Point mutations in a minibinder against yeast NHP2

The target was NHP2 from Saccharomyces cerevisiae, a subunit of the H/ACA ribonucleoprotein complex, which converts uridine to pseudouridine in RNA. The site was a surface formed by helical residues together with nearby loops and part of a strand.

Target sequence: MGKDNKEHKESKESKTVDNYEARMPAVLPFAKPLASKKLNKKVLKTVKKASKAKNVKRGVKEVVKALRKGEKGLVVIAGDISPADVISHIPVLCEDHSVPYIFIPSKQDLGAAGATKRPTSVVFIVPGSNKKKDGKNKEEEYKESFNEVVKEVQAL

Starting minibinder, 77 residues: GEEELIREFERESEEKLREYREGKISDDELLMLHFEIFRRIYRQAREEEIKEELIRAYKRYFRLIQREFRERERRRQ

Folding the sequences together gives this model.
């Protein structure tokens, strides 16, 4: 019943497709540094939690605006955005403002992490950007994950 | 001072573009190496003027790379 594949074993049962590997053909050459499979999972989980805390800015215009205002955090960029010109200036702007950034394979996965069914090209996690009391409590829930991801990204 | 960083970036970028034209590195390798050269040298710069010149140089070489890719595509057709 699942999406069967060409191999004999796989045609007998539907198995969970490894979305990371399936995403690789669409990843642009420019998408460096690209999160490993393990780091991709951590990044998407952190985006999801930060989105619940309403600490996420979405889309090229909002992210560029926030970077130019000097906001700090973590920029996550989809590596399958075509044409590359759409996002090609984001890494340079991040370097200019000393903001860590990382590519992940899929705009669909990035959108889903941000609780939308639409693809999302770039998000900017900005801790403390939601002033409501509820946002502060939810910020505590993701901060350890966020700090771990930033540390791994900065090592790249 | 730091003016040498700009010359270093240009030298390394021209070398990789030459290697690409000679078939020694792929499209993917050229894009990756071009940004990696930029990132490494840019992070060494402290003077704002030098940082701005590095960004301009990066954009110039990126346009050259894009032109090379378009030219190669036309020849394949």
């Amino acid at each position: 019943m699942g999406k069967d594949n060409k191999e004999h074993k796989e045609s007998k049962e539907s198995k969970t497709v490894d979305n990371y590997e399936a995403r690789m053909p669409a990843v642009l050459p420019f998408a460096k540094p690209l999160a490993s499979k393990k780091l991709n999972k951590k990044v998407l989980k952190t985006v999801k939690k930060a989105s619940k805390a309403k600490n996420v800015k979405r889309g090229v215009k909002e992210v560029v605006k926030a970077l130019r205002k000097g906001e700090k955090g973590l920029v996550v960029i989809a590596g399958d955005i075509s044409p590359a010109d759409v996002i090609s200036h984001i890494p340079v702007l991040c370097e200019d403002h000393s903001v860590p950034y990382i590519f992940i394979p899929s705009k669909q996965d990035l959108g889903a992490a941000g609780a939308t069914k639409r693809p999302t090209s770039v998000v900017f996690i900005v801790p403390g950007s939601n002033k409501k009391k509820d946002g502060k409590n939810k910020e505590e829930e993701y901060k350890e994950s966020f700090n771990e991801v930033v540390k791994e990204v900065q090592a790249l | 001072g730091e003016e040498e960083l700009i010359r270093e970036f240009e030298r390394e970028s021209e070398e990789k573009l030459r290697e690409y034209r000679e078939g020694k590195i792929s499209d993917d390798e050229l894009l990756m190496l071009h940004f990696e050269i930029f990132r490494r040298i840019y992070r060494q710069a402290r003077e704002e003027e030098i940082k701005e010149e590095l960004i301009r140089a990066y954009k110039r070489y990126f346009r050259l790379i894009q032109r090379e890719f378009r030219e190669r595509e036309r020849r394949r057709q």

All structures and binding effects described here were predicted by computation, not measured. Each candidate carried one mutation and was compared with the template, the best design up to that point.

(1) M32E changed a methionine in helix 2 of the starting binder, which had no reliable placement on the target and thus no assignable contacts. The mutation yielded a binder predicted to be about equivalent to the template. The placement remained uncertain with glutamate, and the starting design was kept.

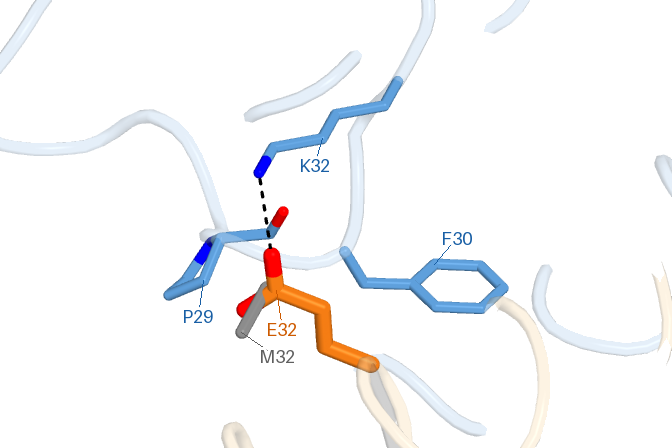
M32E is shown with the old binder laid onto the new pose, the old side chain in gray, the new one in orange, and target Pro29, Phe30 and Lys32 in blue. Throughout, dashed lines are the polar contacts of just the one model drawn; the description keeps to bonds found in a majority of the models.

(2) D28I replaced a helix 2 aspartate, whose contacts were likewise unknown, with a branched hydrophobic residue. It lowered predicted affinity and was dropped. This candidate also lacked a dependable pose, so no contact could explain the loss.

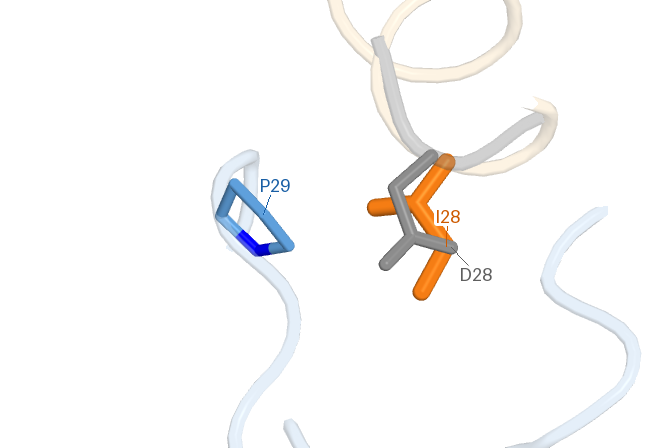
D28I is shown near target Pro29, with the old binder superimposed on the new pose.

(3) R39P put proline in place of a helix 2 arginine that had no defined partners. The outcome was a predicted loss of binding, and the template was retained. No clear interface emerged, but proline lacks the backbone NH needed for helical hydrogen bonding and may have disturbed the helix.

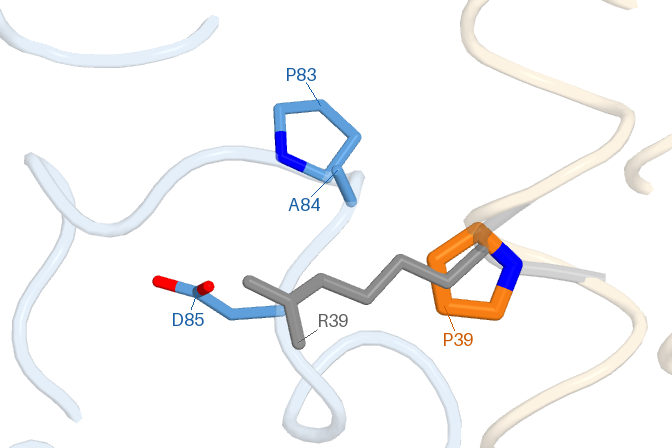
R39P is shown with target Pro83, Ala84 and Asp85, the old binder overlaid on the new pose.

(4) Q66N shortened an amide side chain in helix 3, again with no known contacts. The computed verdict was a probable loss. The binding geometry stayed unresolved and offered no explanation, and Gln66 was kept.

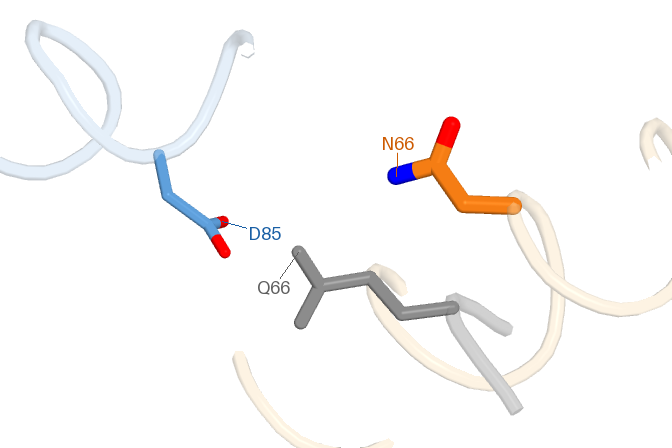
Q66N is shown with target Asp85.

(5) F62M exchanged a helix 3 phenylalanine, also without assignable contacts, for a flexible methionine. It yielded a binder predicted to be tighter, which became the template. The binder could now be placed on the target, although Met62 only grazed target Ser88. So slight a contact hardly explained the gain; removing the rigid ring may have let the helices settle against the site.

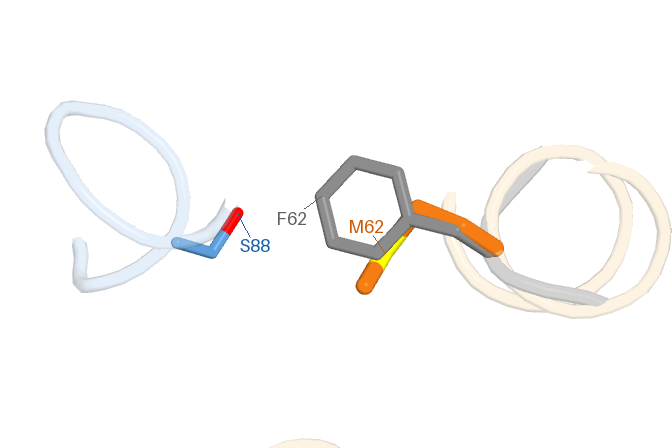
F62M is shown beside target Ser88, with the old binder laid onto the new pose.

(6) Y42F removed the hydroxyl from a helix 2 tyrosine that rested against target Glu95. It raised predicted affinity and was carried forward with F62M. Phe42 lay against both Glu95 and Asp96 of the target. The plain ring may have fitted better along the carbon portions of these acidic side chains, with no hydroxyl to accommodate.

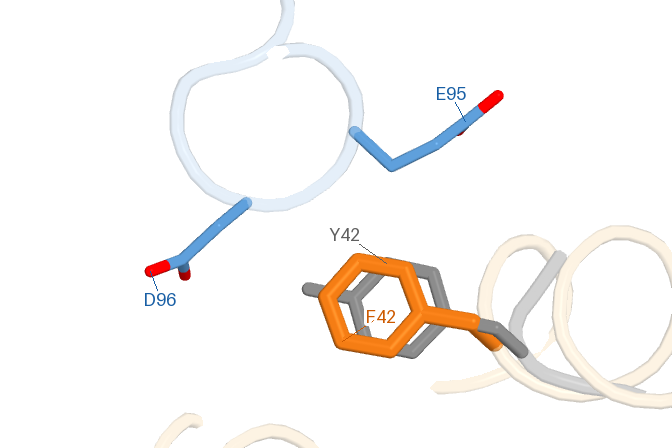
Y42F is shown with target Glu95 and Asp96.

(7) L64E introduced a negative charge at a helix 3 leucine that made no persistent contact with the target. The outcome was no real change in predicted binding. Glu64 did not engage the target either, which probably explained the tolerance, and the template stayed as it was.

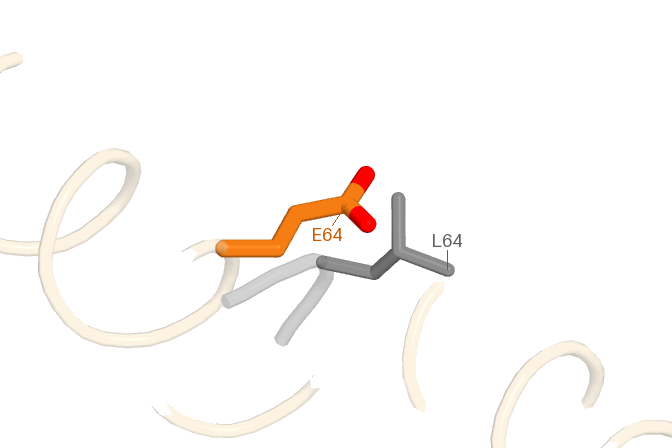
L64E is shown with no target residue close enough to be drawn.

(8) F42K replaced the ring lying against target Glu95 and Asp96 with a positively charged side chain. The computed verdict was a loss, and Phe42 was retained. Lys42 formed a salt bridge with Glu95, but binder Arg43 lost its own bridge to that residue, and binder Arg39 lost its hydrogen bond to the backbone of target Leu156. Farther along the helix, binder Asp28 traded contact with target Pro29 for a backbone hydrogen bond to target Ala84, while binder Leu31 settled against target Phe30 and Asp85. The lysine apparently competed for an acid that was already paired, while sacrificing the packing of the ring.

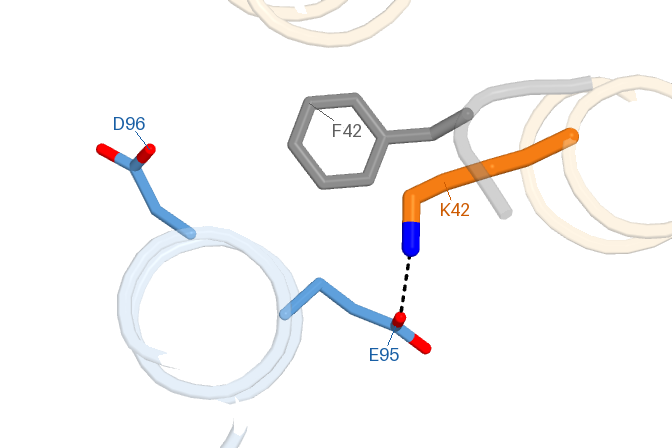
F42K is shown beside target Glu95 and Asp96.

(9) F38L reduced the size of a helix 2 residue that packed against target Val92. It yielded a binder modelled as roughly equivalent to the template and was not adopted. Leu38 still met Val92, but the pose shifted. Binder Arg39 and Phe42 also reached Val92, and binder Leu31 replaced Met32 against target Pro29, while Arg39 lost its hydrogen bonds to target Tyr101 and Leu156. The added packing may have offset the lost polar contacts.

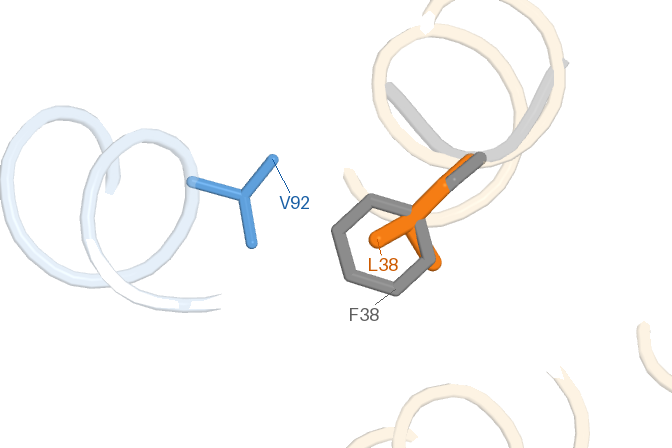
F38L is shown with target Val92, the old binder superimposed on the new pose.

(10) R39L changed the helix 2 arginine that now formed a salt bridge with target Glu95 and hydrogen bonds to target Tyr101 and the Leu156 backbone. It sharply lowered predicted affinity and was discarded. The candidate could no longer be placed reliably. Leucine supplies neither charge nor side-chain hydrogen bond donors, so the result suggested that this polar network anchored the binder.

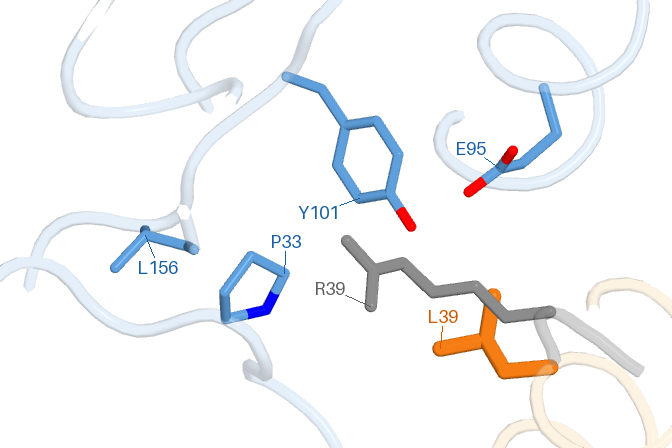
R39L is shown with target Pro33, Glu95, Tyr101 and Leu156.

(11) D28N neutralized the binder aspartate that sat against target Pro29. The outcome was a predicted loss of binding, and Asp28 was kept. Asn28 still touched Pro29, and binder Met62 and Gln66 gained contact with target Asp85, but binder Arg39 lost its bond to the target Leu156 backbone. That distant change may have contributed, since the local contact did not explain the preference for aspartate.

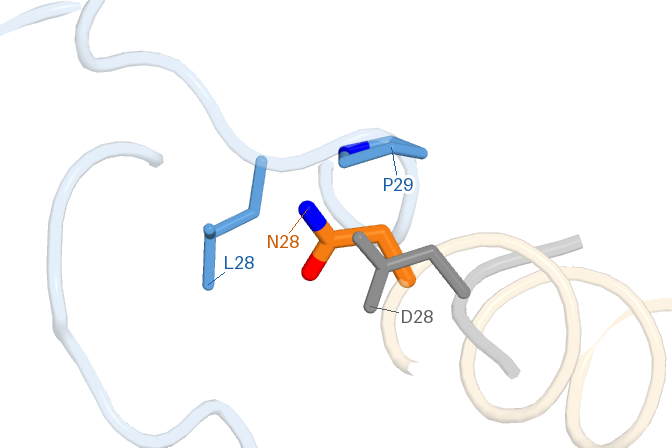
D28N is shown with target Leu28 and Pro29.

(12) E36L substituted leucine for a helix 2 glutamate that formed a salt bridge with target Lys32. The computed verdict was a gain, and the template became E36L/Y42F/F62M. Leu36 packed against Lys32, and the neighboring binder Phe35 gained contact with target Tyr101. Exposed salt bridges often contribute little because water solvates both partners well, so covering the hydrocarbon stem of the lysine was plausibly worth more than pairing its charge.

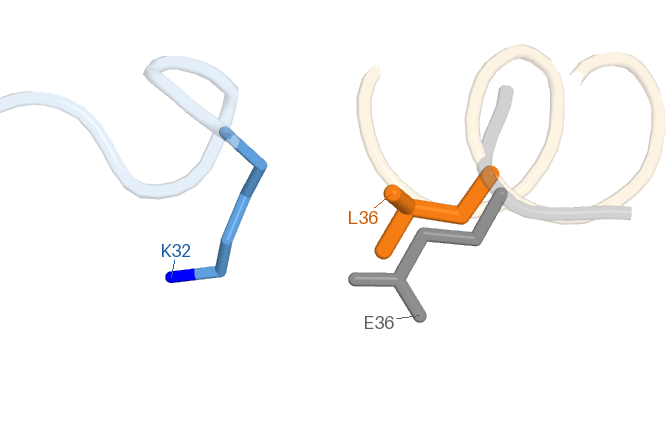
E36L is shown beside target Lys32.

(13) K59L removed the charge from a helix 3 lysine with no lasting target contact. It yielded a binder predicted to be looser and was dropped. Leu59 made no stable contact either, yet binder Arg39 lost its hydrogen bond to target Tyr101, and its salt bridge with target Glu95 gave way to simple packing. Binder Phe35 also left Tyr101, while binder Arg43 gained a bond to the target Leu156 backbone. The disrupted Arg39 network probably accounted for the loss, though how position 59 influenced it was unclear.

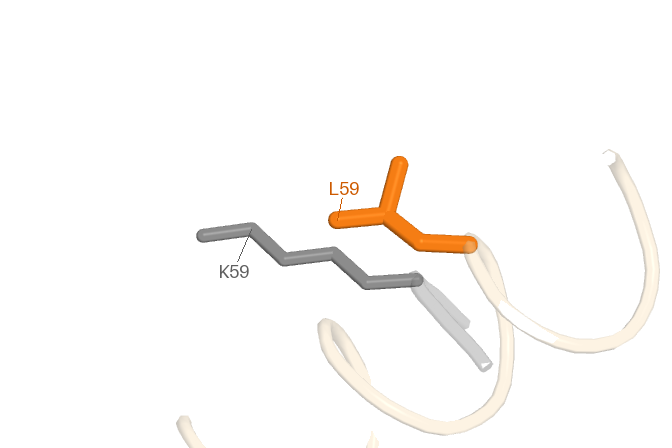
K59L is shown without target residues, none being near enough to draw.

(14) D28N was applied again, now to the template containing Leu36, in which Asp28 still rested on target Pro29. It lowered predicted affinity and was not retained. Asn28 preserved the Pro29 contact, but binder Phe35 and Leu36 lost their packing against target Tyr101 and Lys32, respectively. The bond from binder Arg39 to target Leu156 disappeared as before, suggesting that the aspartate indirectly helped to seat helix 2.

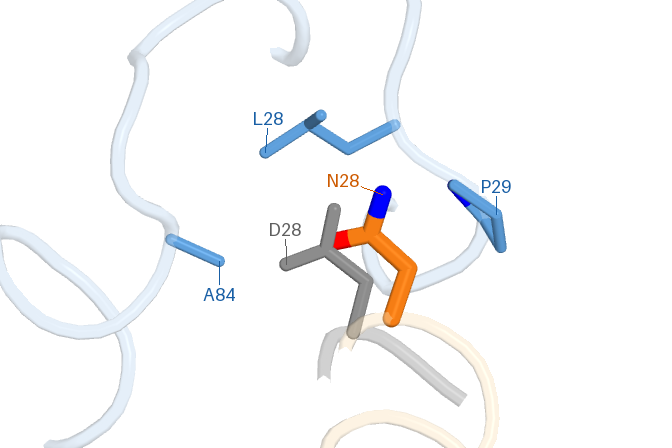
D28N is shown with target Leu28, Pro29 and Ala84.

(15) L31K placed lysine at a helix 2 leucine that only brushed target Phe30 and Ala84. The outcome was no real change in predicted binding, and Leu31 stayed. Lys31 formed a salt bridge with target Asp85, while binder Phe35 lost contact with target Tyr101 and binder Leu36 with target Lys32. The new charge pair and the lost packing appeared to cancel.

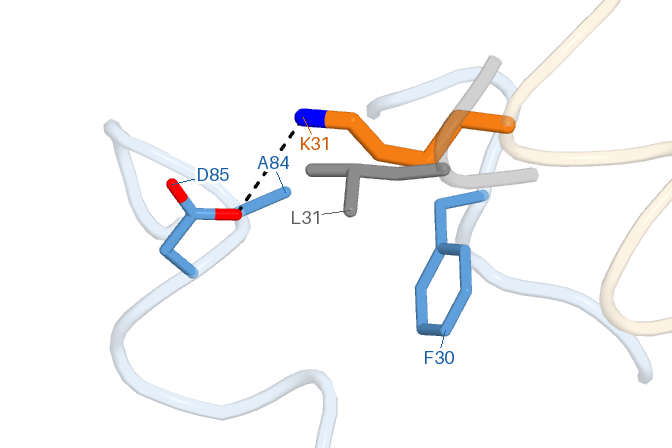
L31K is shown with target Phe30, Ala84 and Asp85.

(16) R39Y put tyrosine in place of the binder arginine that linked target Glu95, Tyr101 and the Leu156 backbone. The computed verdict was a large loss, and Arg39 was kept. As with leucine, no trustworthy pose remained. A single neutral hydroxyl probably could not replace a charged guanidinium group that served several partners at once.

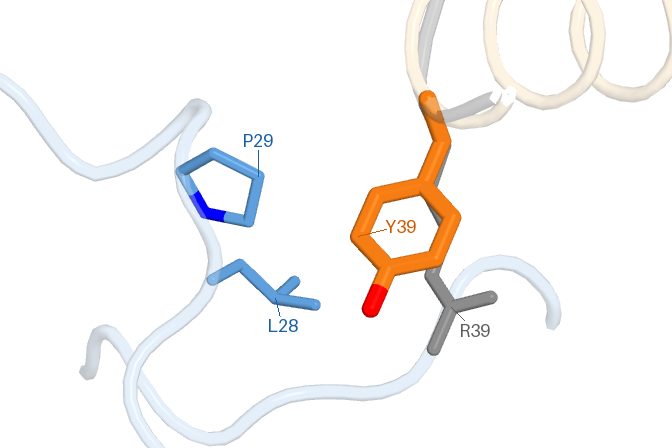
R39Y is shown with target Leu28 and Pro29, the old binder overlaid on the new pose.

The best design overall was candidate 12, carrying E36L/Y42F/F62M. It was predicted to bind far better than the starting design, and its interface was modelled with moderate confidence.

Final sequence: GEEELIREFERESEEKLREYREGKISDDELLMLHFLIFRRIFRQAREEEIKEELIRAYKRYMRLIQREFRERERRRQ

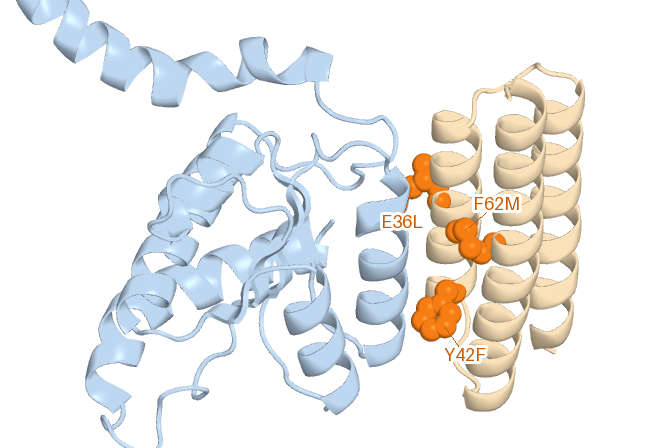
The whole final complex is shown with the target in pale blue, the binder in pale orange, and the side chains that differ from the start as orange spheres.

Overall, the predictions favored a binder that presented helix 2 to the site, with arginine at position 39 joining target Glu95, Tyr101 and the Leu156 backbone. Around this anchor they favored nonpolar packing even against charged target residues: phenylalanine at 42 against Glu95 and Asp96, and leucine at 36 against Lys32. Aspartate was preferred at 28 and methionine over phenylalanine at 62, while either phenylalanine or leucine served at 38 against target Val92.

The rest of the modelled interface came from binder Phe35 against target Phe30, Pro91, Val92 and Tyr101; Met32 against target Pro29 and Lys32; Arg43 paired with target Glu95; and Ile55 and Tyr58 of helix 3 against target Asp96 and Val92, respectively. No alternatives at these positions were tested in a reliable pose. The predictions argued against replacing Arg39, neutralizing Asp28, putting lysine at 42 or putting leucine at 59, and they gave no advantage to new salt bridges that came at the cost of existing contacts.